# Editing a nanobody against the tail terminator

A proline stands out from a loop of the target, the tail terminator protein, and all three binding loops of the starting nanobody reach it. Beside it lies a helical surface that mixes nonpolar side chains with acidic ones. Everything said here about binding, structures and outcomes alike, comes from computed predictions rather than measurement.

Target sequence: MFRDYLADQMPGVRVSGDVPAAVPAQLVTIRQVPAGSTDKPRHFGWRRLILRCRHRDGEIAAGGLAETVRDLMVESKYAGLGVRDIDVIGEPGRFDDPDDSTPWFQLTVDALFKSKHTTTTE

Starting nanobody: QVQLQESGGGLVQAGGSLRLSCTTSGRTSSIHAMSWFRQAPGEEREFVGAIVLEDGKTYYADSVKGRFTISRDNAKNTFYLQMNSLKTEDTAVYYCAAISGVIIKRANYYDYWGQGTQVTVSS

The two are predicted to dock like this:
Amino acid sequence: MFRDYLADQMPGVRVSGDVPAAVPAQLVTIRQVPAGSTDKPRHFGWRRLILRCRHRDGEIAAGGLAETVRDLMVESKYAGLGVRDIDVIGEPGRFDDPDDSTPWFQLTVDALFKSKHTTTTE
Amino acid sequence: QVQLQESGGGLVQAGGSLRLSCTTSGRTSSIHAMSWFRQAPGEEREFVGAIVLEDGKTYYADSVKGRFTISRDNAKNTFYLQMNSLKTEDTAVYYCAAISGVIIKRANYYDYWGQGTQVTVSS
């Protein structure tokens, strides 16, 4: 869902759940992780997503890609994806793997999905 | 730092063909994609198609798929929009554009624009 949305918005950028063996010039990975807080519990429809951005040209380019991804994730509530709300809980920031010399940028969003009308009252 | 000039517009009958050209000058090393947009009077600029420079892959709006083709000259300073099976609704000013960012289908993200060339398709 979010993978297809981001890929459609950014033709020429690889969007995937995992890092491909042959790492492309521009890559965005997206993972759903467990999320729970007093304000945004999973049973109310909240899901937490980690997005990581990598660019062959290094830190400035990866940061720019991450800012673009942030804006697209915020816009996703208007994209007909069943998303009611997006809360950016981690702004784009540098993320370094000690075994990877290419810088990554990471952002974290909480997404609230719209409940289906027919699932609760029939 | 990139300059773009369109040419090849004109009047053509419905069902006809026309080829637009976009000549580039200046430094293109930071450019991700080259694209065509069009604008009819009173409307917003509409994405027509693009070529991603790194891999040469092309992308098209649904309204033109199968009729329009983007290509590049071997000299690498010109790219083209071949328009076949033209319809009256293709009438617009056509712009070439260049972008360094990745949102290639949205006009407001484009860094560089040509002046536009008029295409008029008569019935």

Numbering is sequential along each chain, not by an antibody scheme. The proline is target P11. Binder Y59 and I104 rest against it, while H32 hydrogen-bonds to its backbone and to target Q26. In CDR3, V102 meets target M10, V13 and L65, and I103 covers target T68 and L72. Salt bridges join binder E54, K105 and R106 to target R56, D8 and E75, respectively. This design is the first incumbent, and each candidate is built from the incumbent of the moment.

## H32->A and I103->S

Combining H32->A in CDR1 with I103->S in CDR3 is predicted to be severely damaging. Alanine cannot make the histidine's hydrogen bonds to target P11 and Q26, and serine offers little nonpolar surface to target T68 and L72. The candidate cannot be placed reliably, so either loss is only a possible cause.

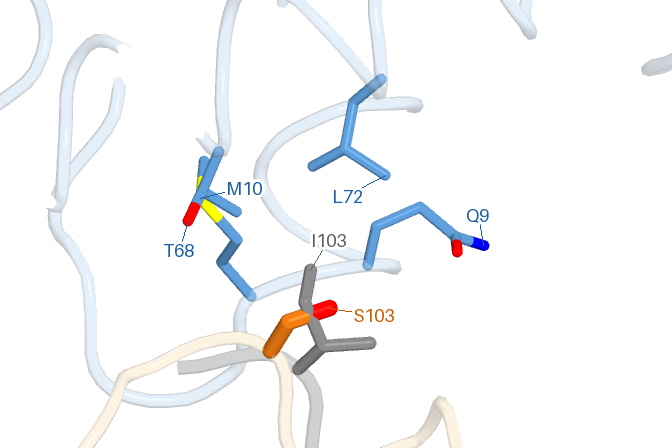
Binder edit I103->S, with the old side chain gray, the new one orange, and target Q9, M10, T68 and L72 blue. Here and below, any dashes link polar atoms that lie close in one sampled model; the description keeps to bonds found in a majority of the models.

## E54->L and I104->L

With E54->L in CDR2 and I104->L in CDR3, predicted affinity decreases sharply. Leucine at 54 has no charge to pair with target R56, and at 104 it moves the branch point of a side chain lying against target P11. No dependable pose emerges to show which matters more.

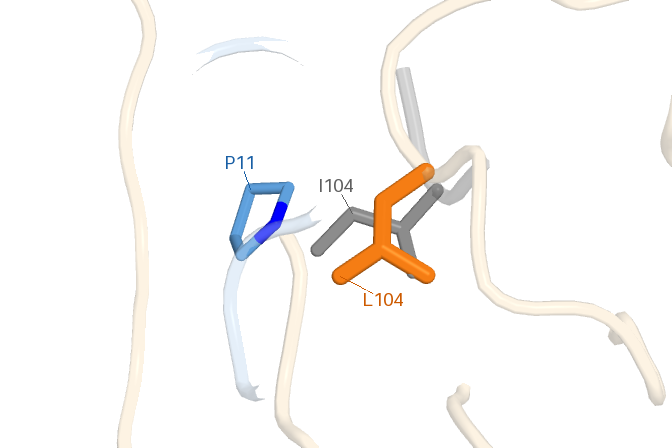
Binder edit I104->L beside target P11.

## G101->H

The CDR3 edit G101->H is predicted to be advantageous. Glycine makes no lasting contact, whereas histidine lies against target T68 and hydrogen-bonds to it. Threonine carries both a methyl and a hydroxyl, so a ring with polar nitrogens plausibly suits it. This candidate becomes the incumbent.

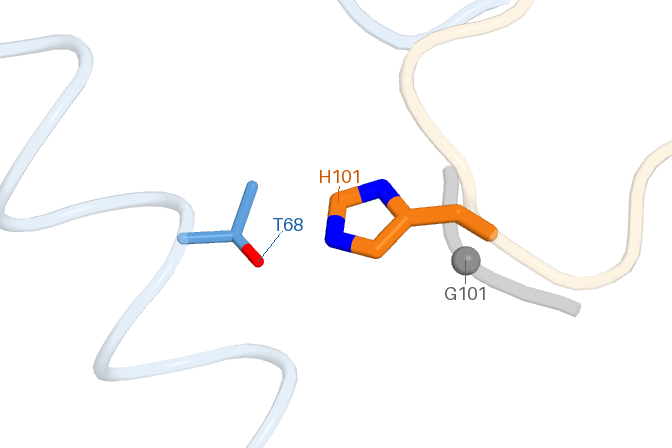
Binder edit G101->H beside target T68.

## V102->F and Y109->N

The candidate carrying V102->F and Y109->N, both in CDR3, is far inferior by the score. Phenylalanine keeps the valine's contacts with target M10 and V13 and extends to H55, L65 and T68, while binder E54 picks up target A25. Neither residue at 109 touches the target consistently. The contacts do not explain the decline, and the incumbent stays.

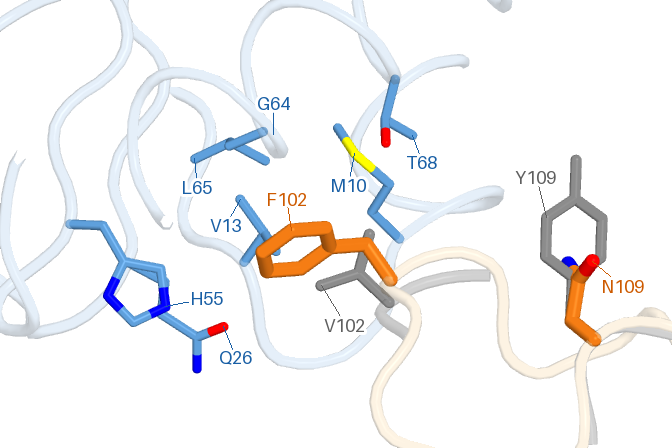
Binder edits V102->F and Y109->N with target M10, V13, H55, L65 and T68.

## Y59->N and K105->G

Together, Y59->N in CDR2 and K105->G in CDR3 are expected to hurt badly. In the incumbent, the tyrosine leans on target P11 and hydrogen-bonds to the G12 backbone, while the lysine pairs with target D8. The candidate's placement is uncertain, but it lacks both the aromatic ring, a common partner for proline, and the positive charge.

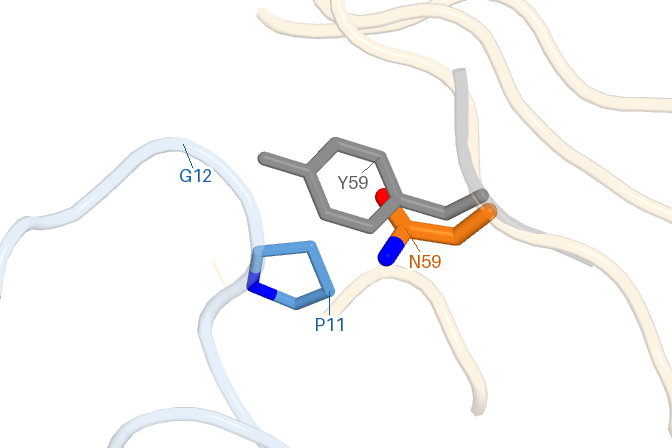
Binder edit Y59->N near target P11 and G12.

## H101->F

On its own, H101->F makes the nanobody much less likely to bind, by the model. Phenylalanine keeps a flat ring but cannot reproduce the hydrogen bond to target T68, and the complex has no trustworthy arrangement. The likely lesson is that this position accepts a polar ring more readily than a larger, purely nonpolar one.

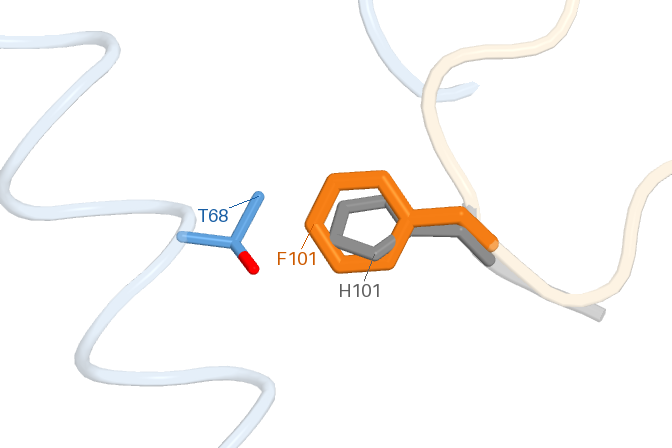
Binder edit H101->F next to target T68.

## V102->M and I104->L

Predicted affinity decreases steeply with V102->M and I104->L. Both edits replace beta-branched residues, one against target M10 and V13 and the other against target P11, with more flexible side chains. They remain hydrophobic, which suggests that nonpolar character alone is insufficient, although there is no reliable pose to inspect.

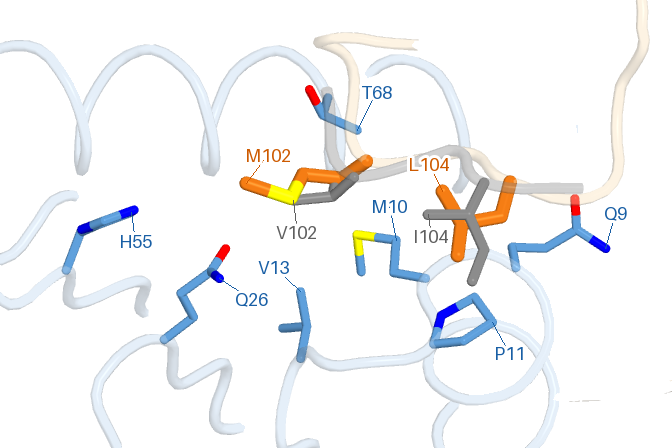
Binder edits V102->M and I104->L among target M10, P11, V13, H55 and T68.

## E54->D and Y59->M

The CDR2 pair E54->D and Y59->M is predicted to be strongly damaging. Aspartate keeps the charge but loses the salt bridge to target R56, perhaps for lack of reach. Methionine still touches target P11 but gives up the hydrogen bond to the G12 backbone. Either polar loss could contribute.

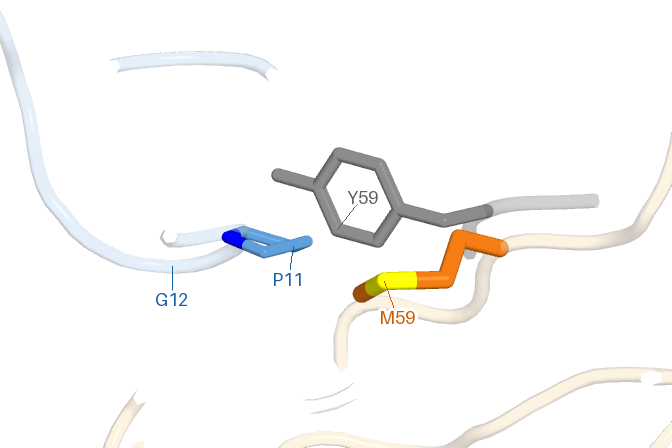
Binder edit Y59->M near target P11 and G12.

## H32->Y and H101->E

Making H32->Y and H101->E yields a candidate far inferior by the score. H32 has been bonding to the target P11 backbone and touching G12, whereas tyrosine only grazes target G12, V13 and Q26. Glutamate at 101 merely brushes target T68, without the histidine's hydrogen bond. Both positions loosen, so the blame cannot be divided, and the incumbent still carries only G101->H.

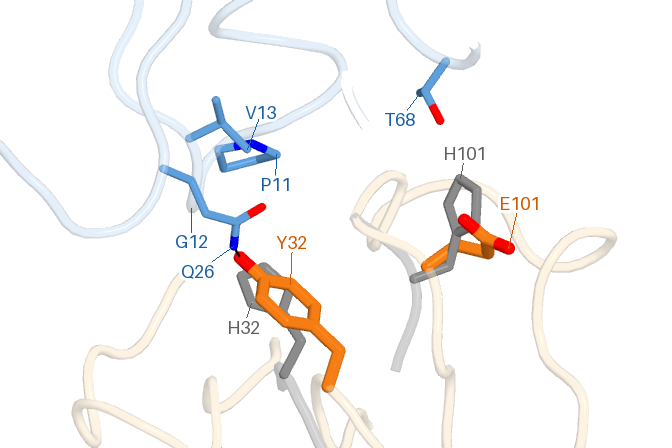
Binder edits H32->Y and H101->E with target P11, G12, V13, Q26 and T68.

## E54->M and R106->S

The edits E54->M and R106->S are expected to hurt greatly. Methionine trades the salt bridge for close contact with target A25, Q26 and R56. Serine, in CDR3, keeps neither the arginine's hydrogen bond to target Q9 nor its salt bridge to E75. The added packing apparently cannot make up for these polar links.

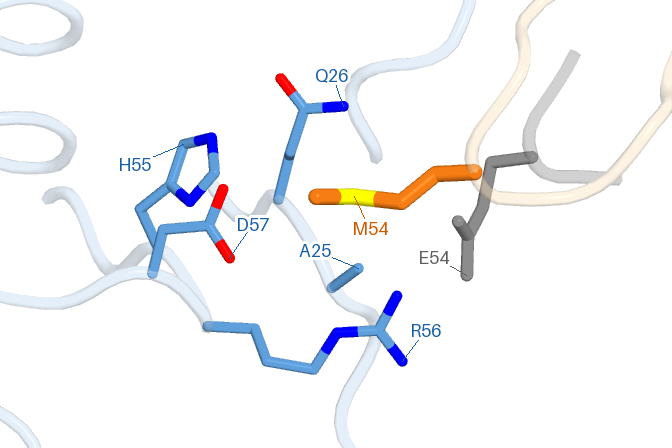
Binder edit E54->M with target A25, Q26, H55, R56 and D57.

## V102->F and I104->T

With V102->F and I104->T, predicted affinity increases sharply, and both edits enter the incumbent. Position 102 leaves target M10 and V13 for the helix at G64, L65 and T68, where the glycine's missing side chain may leave room for a ring. Position 104 exchanges its contact with target P11 for a hydrogen bond to the Q9 backbone.

The pose shifts as well. Binder H101 moves from target T68 to H55, touching it and making a backbone hydrogen bond. Binder Y59 settles against target G12, and binder H32 loses its bond to target P11. Since phenylalanine also appears in the rejected candidate with Y109->N, its value seems to depend on the accompanying edit, and neither edit here earns sole credit.

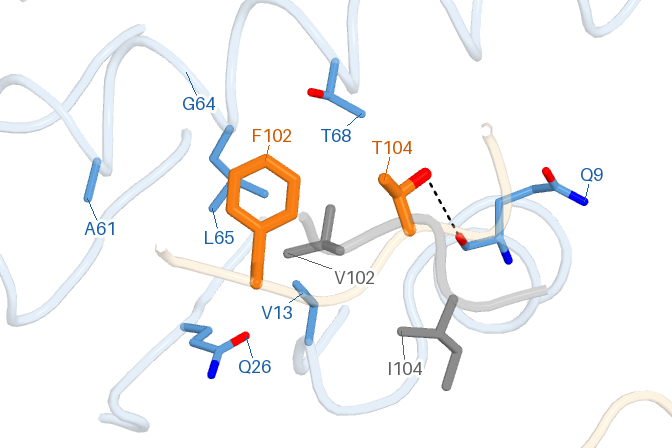
Binder edits V102->F and I104->T with target Q9, V13, G64, L65 and T68.

## H32->Y and Y109->R

After H32->Y and Y109->R, the nanobody is more likely to bind, by the model, and this candidate becomes the incumbent. Y32 preserves the hydrogen bond to target Q26. In the shifted pose, Y109 touches target T68 and D71 and bonds to D71; arginine instead lies along G64 and T68 and bonds to T68.

Elsewhere, binder H101 gains a backbone hydrogen bond with target Q26 and contact with D57, and binder R106 meets target D71. The benefit may lie in these surrounding adjustments as much as in either new side chain.

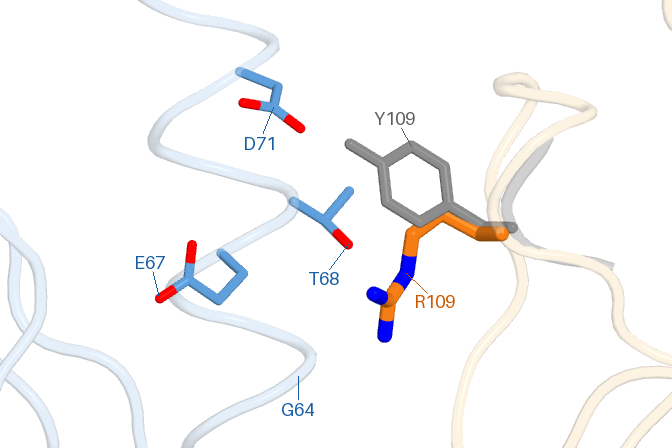
Binder edit Y109->R with target G64, E67, T68 and D71.

## I103->P

The single edit I103->P is predicted to be highly damaging. The incumbent's isoleucine now rests against target P11, and with proline the model finds no convincing placement. Proline removes a backbone NH and restricts the chain's angles, so it may distort CDR3 between F102 and T104.

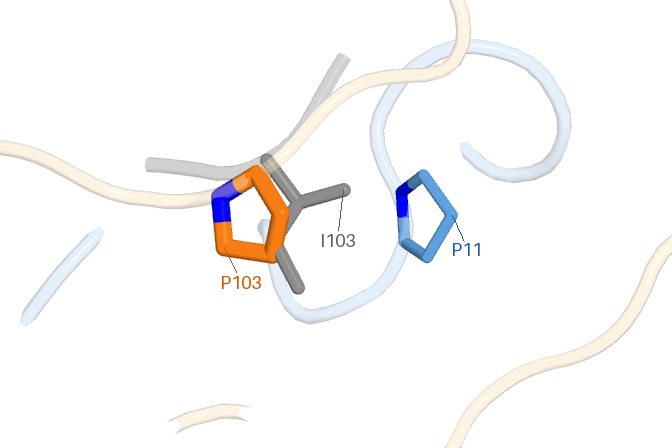
Binder edit I103->P, laid onto the earlier design's pose, beside target P11.

## F102->I

Predicted affinity decreases with F102->I. Isoleucine retains target L65 and T68 but touches V13 in place of G64. Binder H101 also loses its hold on target D57, and binder K105 parts from target P11. This isolated edit suggests that the ring fits the helix better in the present pose and helps position its neighbours, so F102 stays.

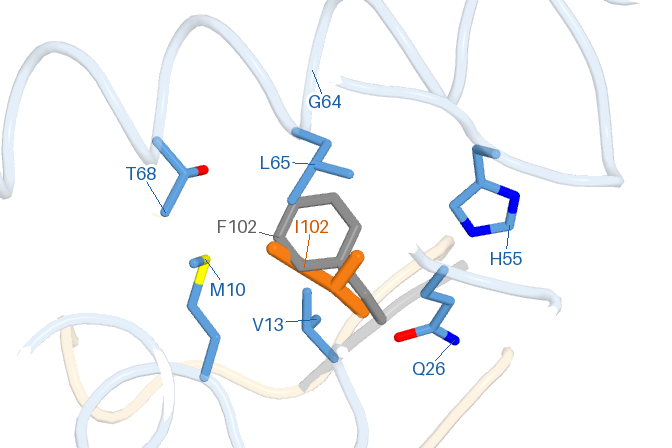
Binder edit F102->I among target V13, G64, L65 and T68.

## I103->V

The edit I103->V is predicted to be tolerated, with essentially no change. Valine keeps the contact with target P11, and binder E54 regains its salt bridge to target R56. A smaller beta-branched residue seems sufficient here, but without a clear gain the incumbent keeps isoleucine.

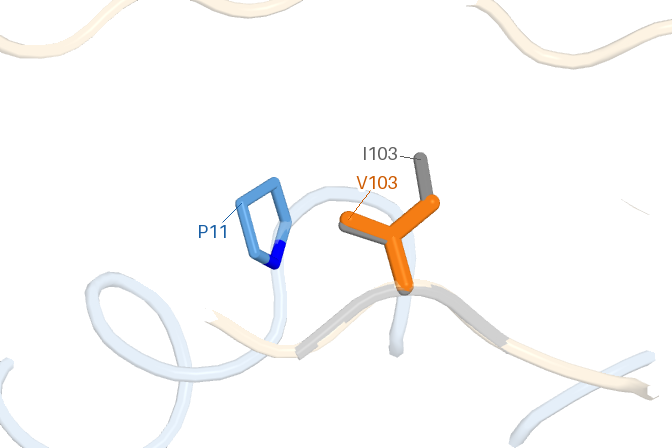
Binder edit I103->V beside target P11.

## R109->N

By the score, R109->N is about level with the incumbent. Asparagine still touches and hydrogen-bonds to target T68, though it no longer reaches G64. Binder R106 gains packing against target E75, while binder H101 loses packing against target D57. A positive charge at 109 therefore appears unnecessary, although the edit is not carried forward.

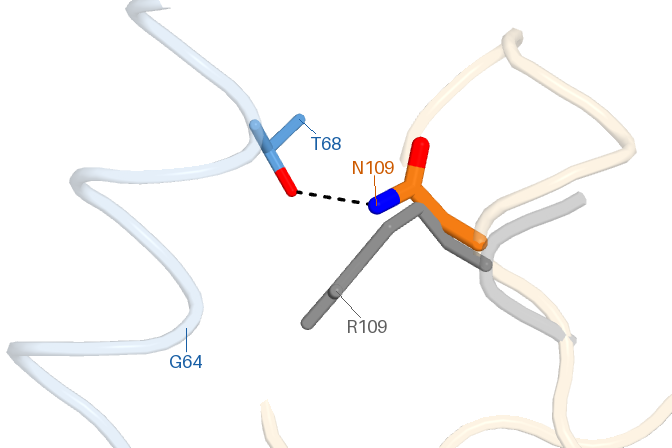
Binder edit R109->N near target G64 and T68.

## Y32->K and R109->H

The pair Y32->K and R109->H leaves the nanobody far less likely to bind, by the model. Histidine maintains the contact and hydrogen bond with target T68. Lysine leaves target Q26 for a salt bridge with D57, while binder H101 loses its links to both residues. The lysine may be competing with H101 for the aspartate, though the paired edits leave this unproven.

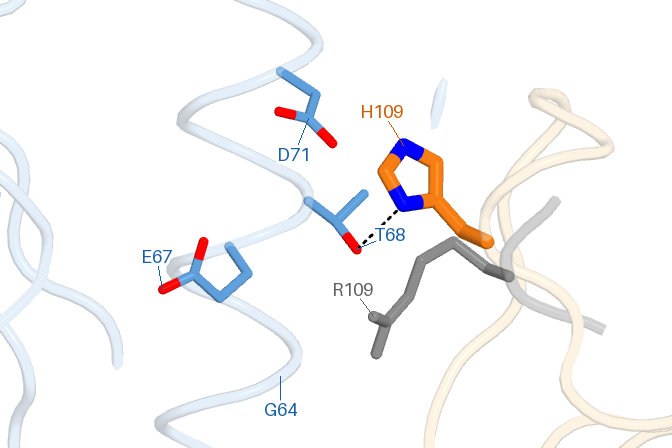
Binder edit R109->H with target G64, E67, T68 and D71.

## The design with H32->Y, G101->H, V102->F, I104->T and Y109->R

The incumbent with these edits is the best design overall. It is far superior to the starting nanobody by the score, and its interface is predicted with confidence.

Final nanobody: QVQLQESGGGLVQAGGSLRLSCTTSGRTSSIYAMSWFRQAPGEEREFVGAIVLEDGKTYYADSVKGRFTISRDNAKNTFYLQMNSLKTEDTAVYYCAAISHFITKRANRYDYWGQGTQVTVSS

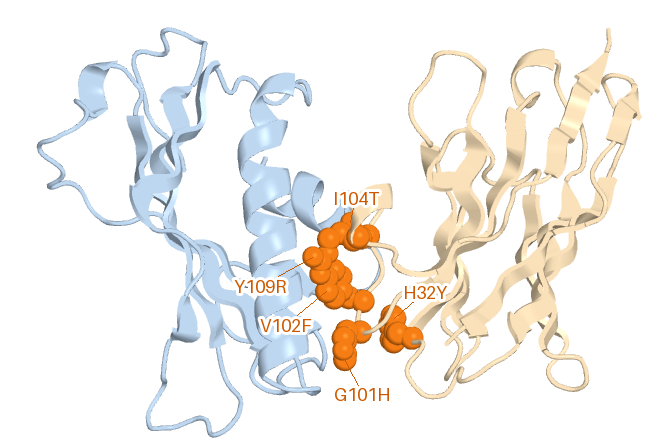
The whole final complex, with the target pale blue, the binder pale orange and the side chains that differ from the start as orange spheres.

## What this target wants from a binder

The predictions favor an interface carried by CDR3. At binder 101 they prefer histidine, a polar ring that engages target Q26, H55, D57 and A61. At 102 they prefer phenylalanine against target G64, L65 and T68, accompanied by threonine at 104 bonding to the target Q9 backbone. Position 103 takes isoleucine or valine against target P11. The basic residues K105 and R106 complement target D8, D71 and E75, while 109 can use arginine or asparagine to bond to target T68. Outside CDR3, the favored design keeps Y59 over target P11 and G12, and a partner for target Q26 at position 32.

The clearest things to avoid, by the model, are phenylalanine at 101, proline at 103 and, less severely, isoleucine in place of F102. Candidates that replace binder E54, Y59, K105 or R106, or introduce L104 or K32, also fare poorly, though only paired edits support those warnings. Extra contacts or a new salt bridge do not by themselves raise predicted affinity, so each edit is best judged together with what happens to its neighbours.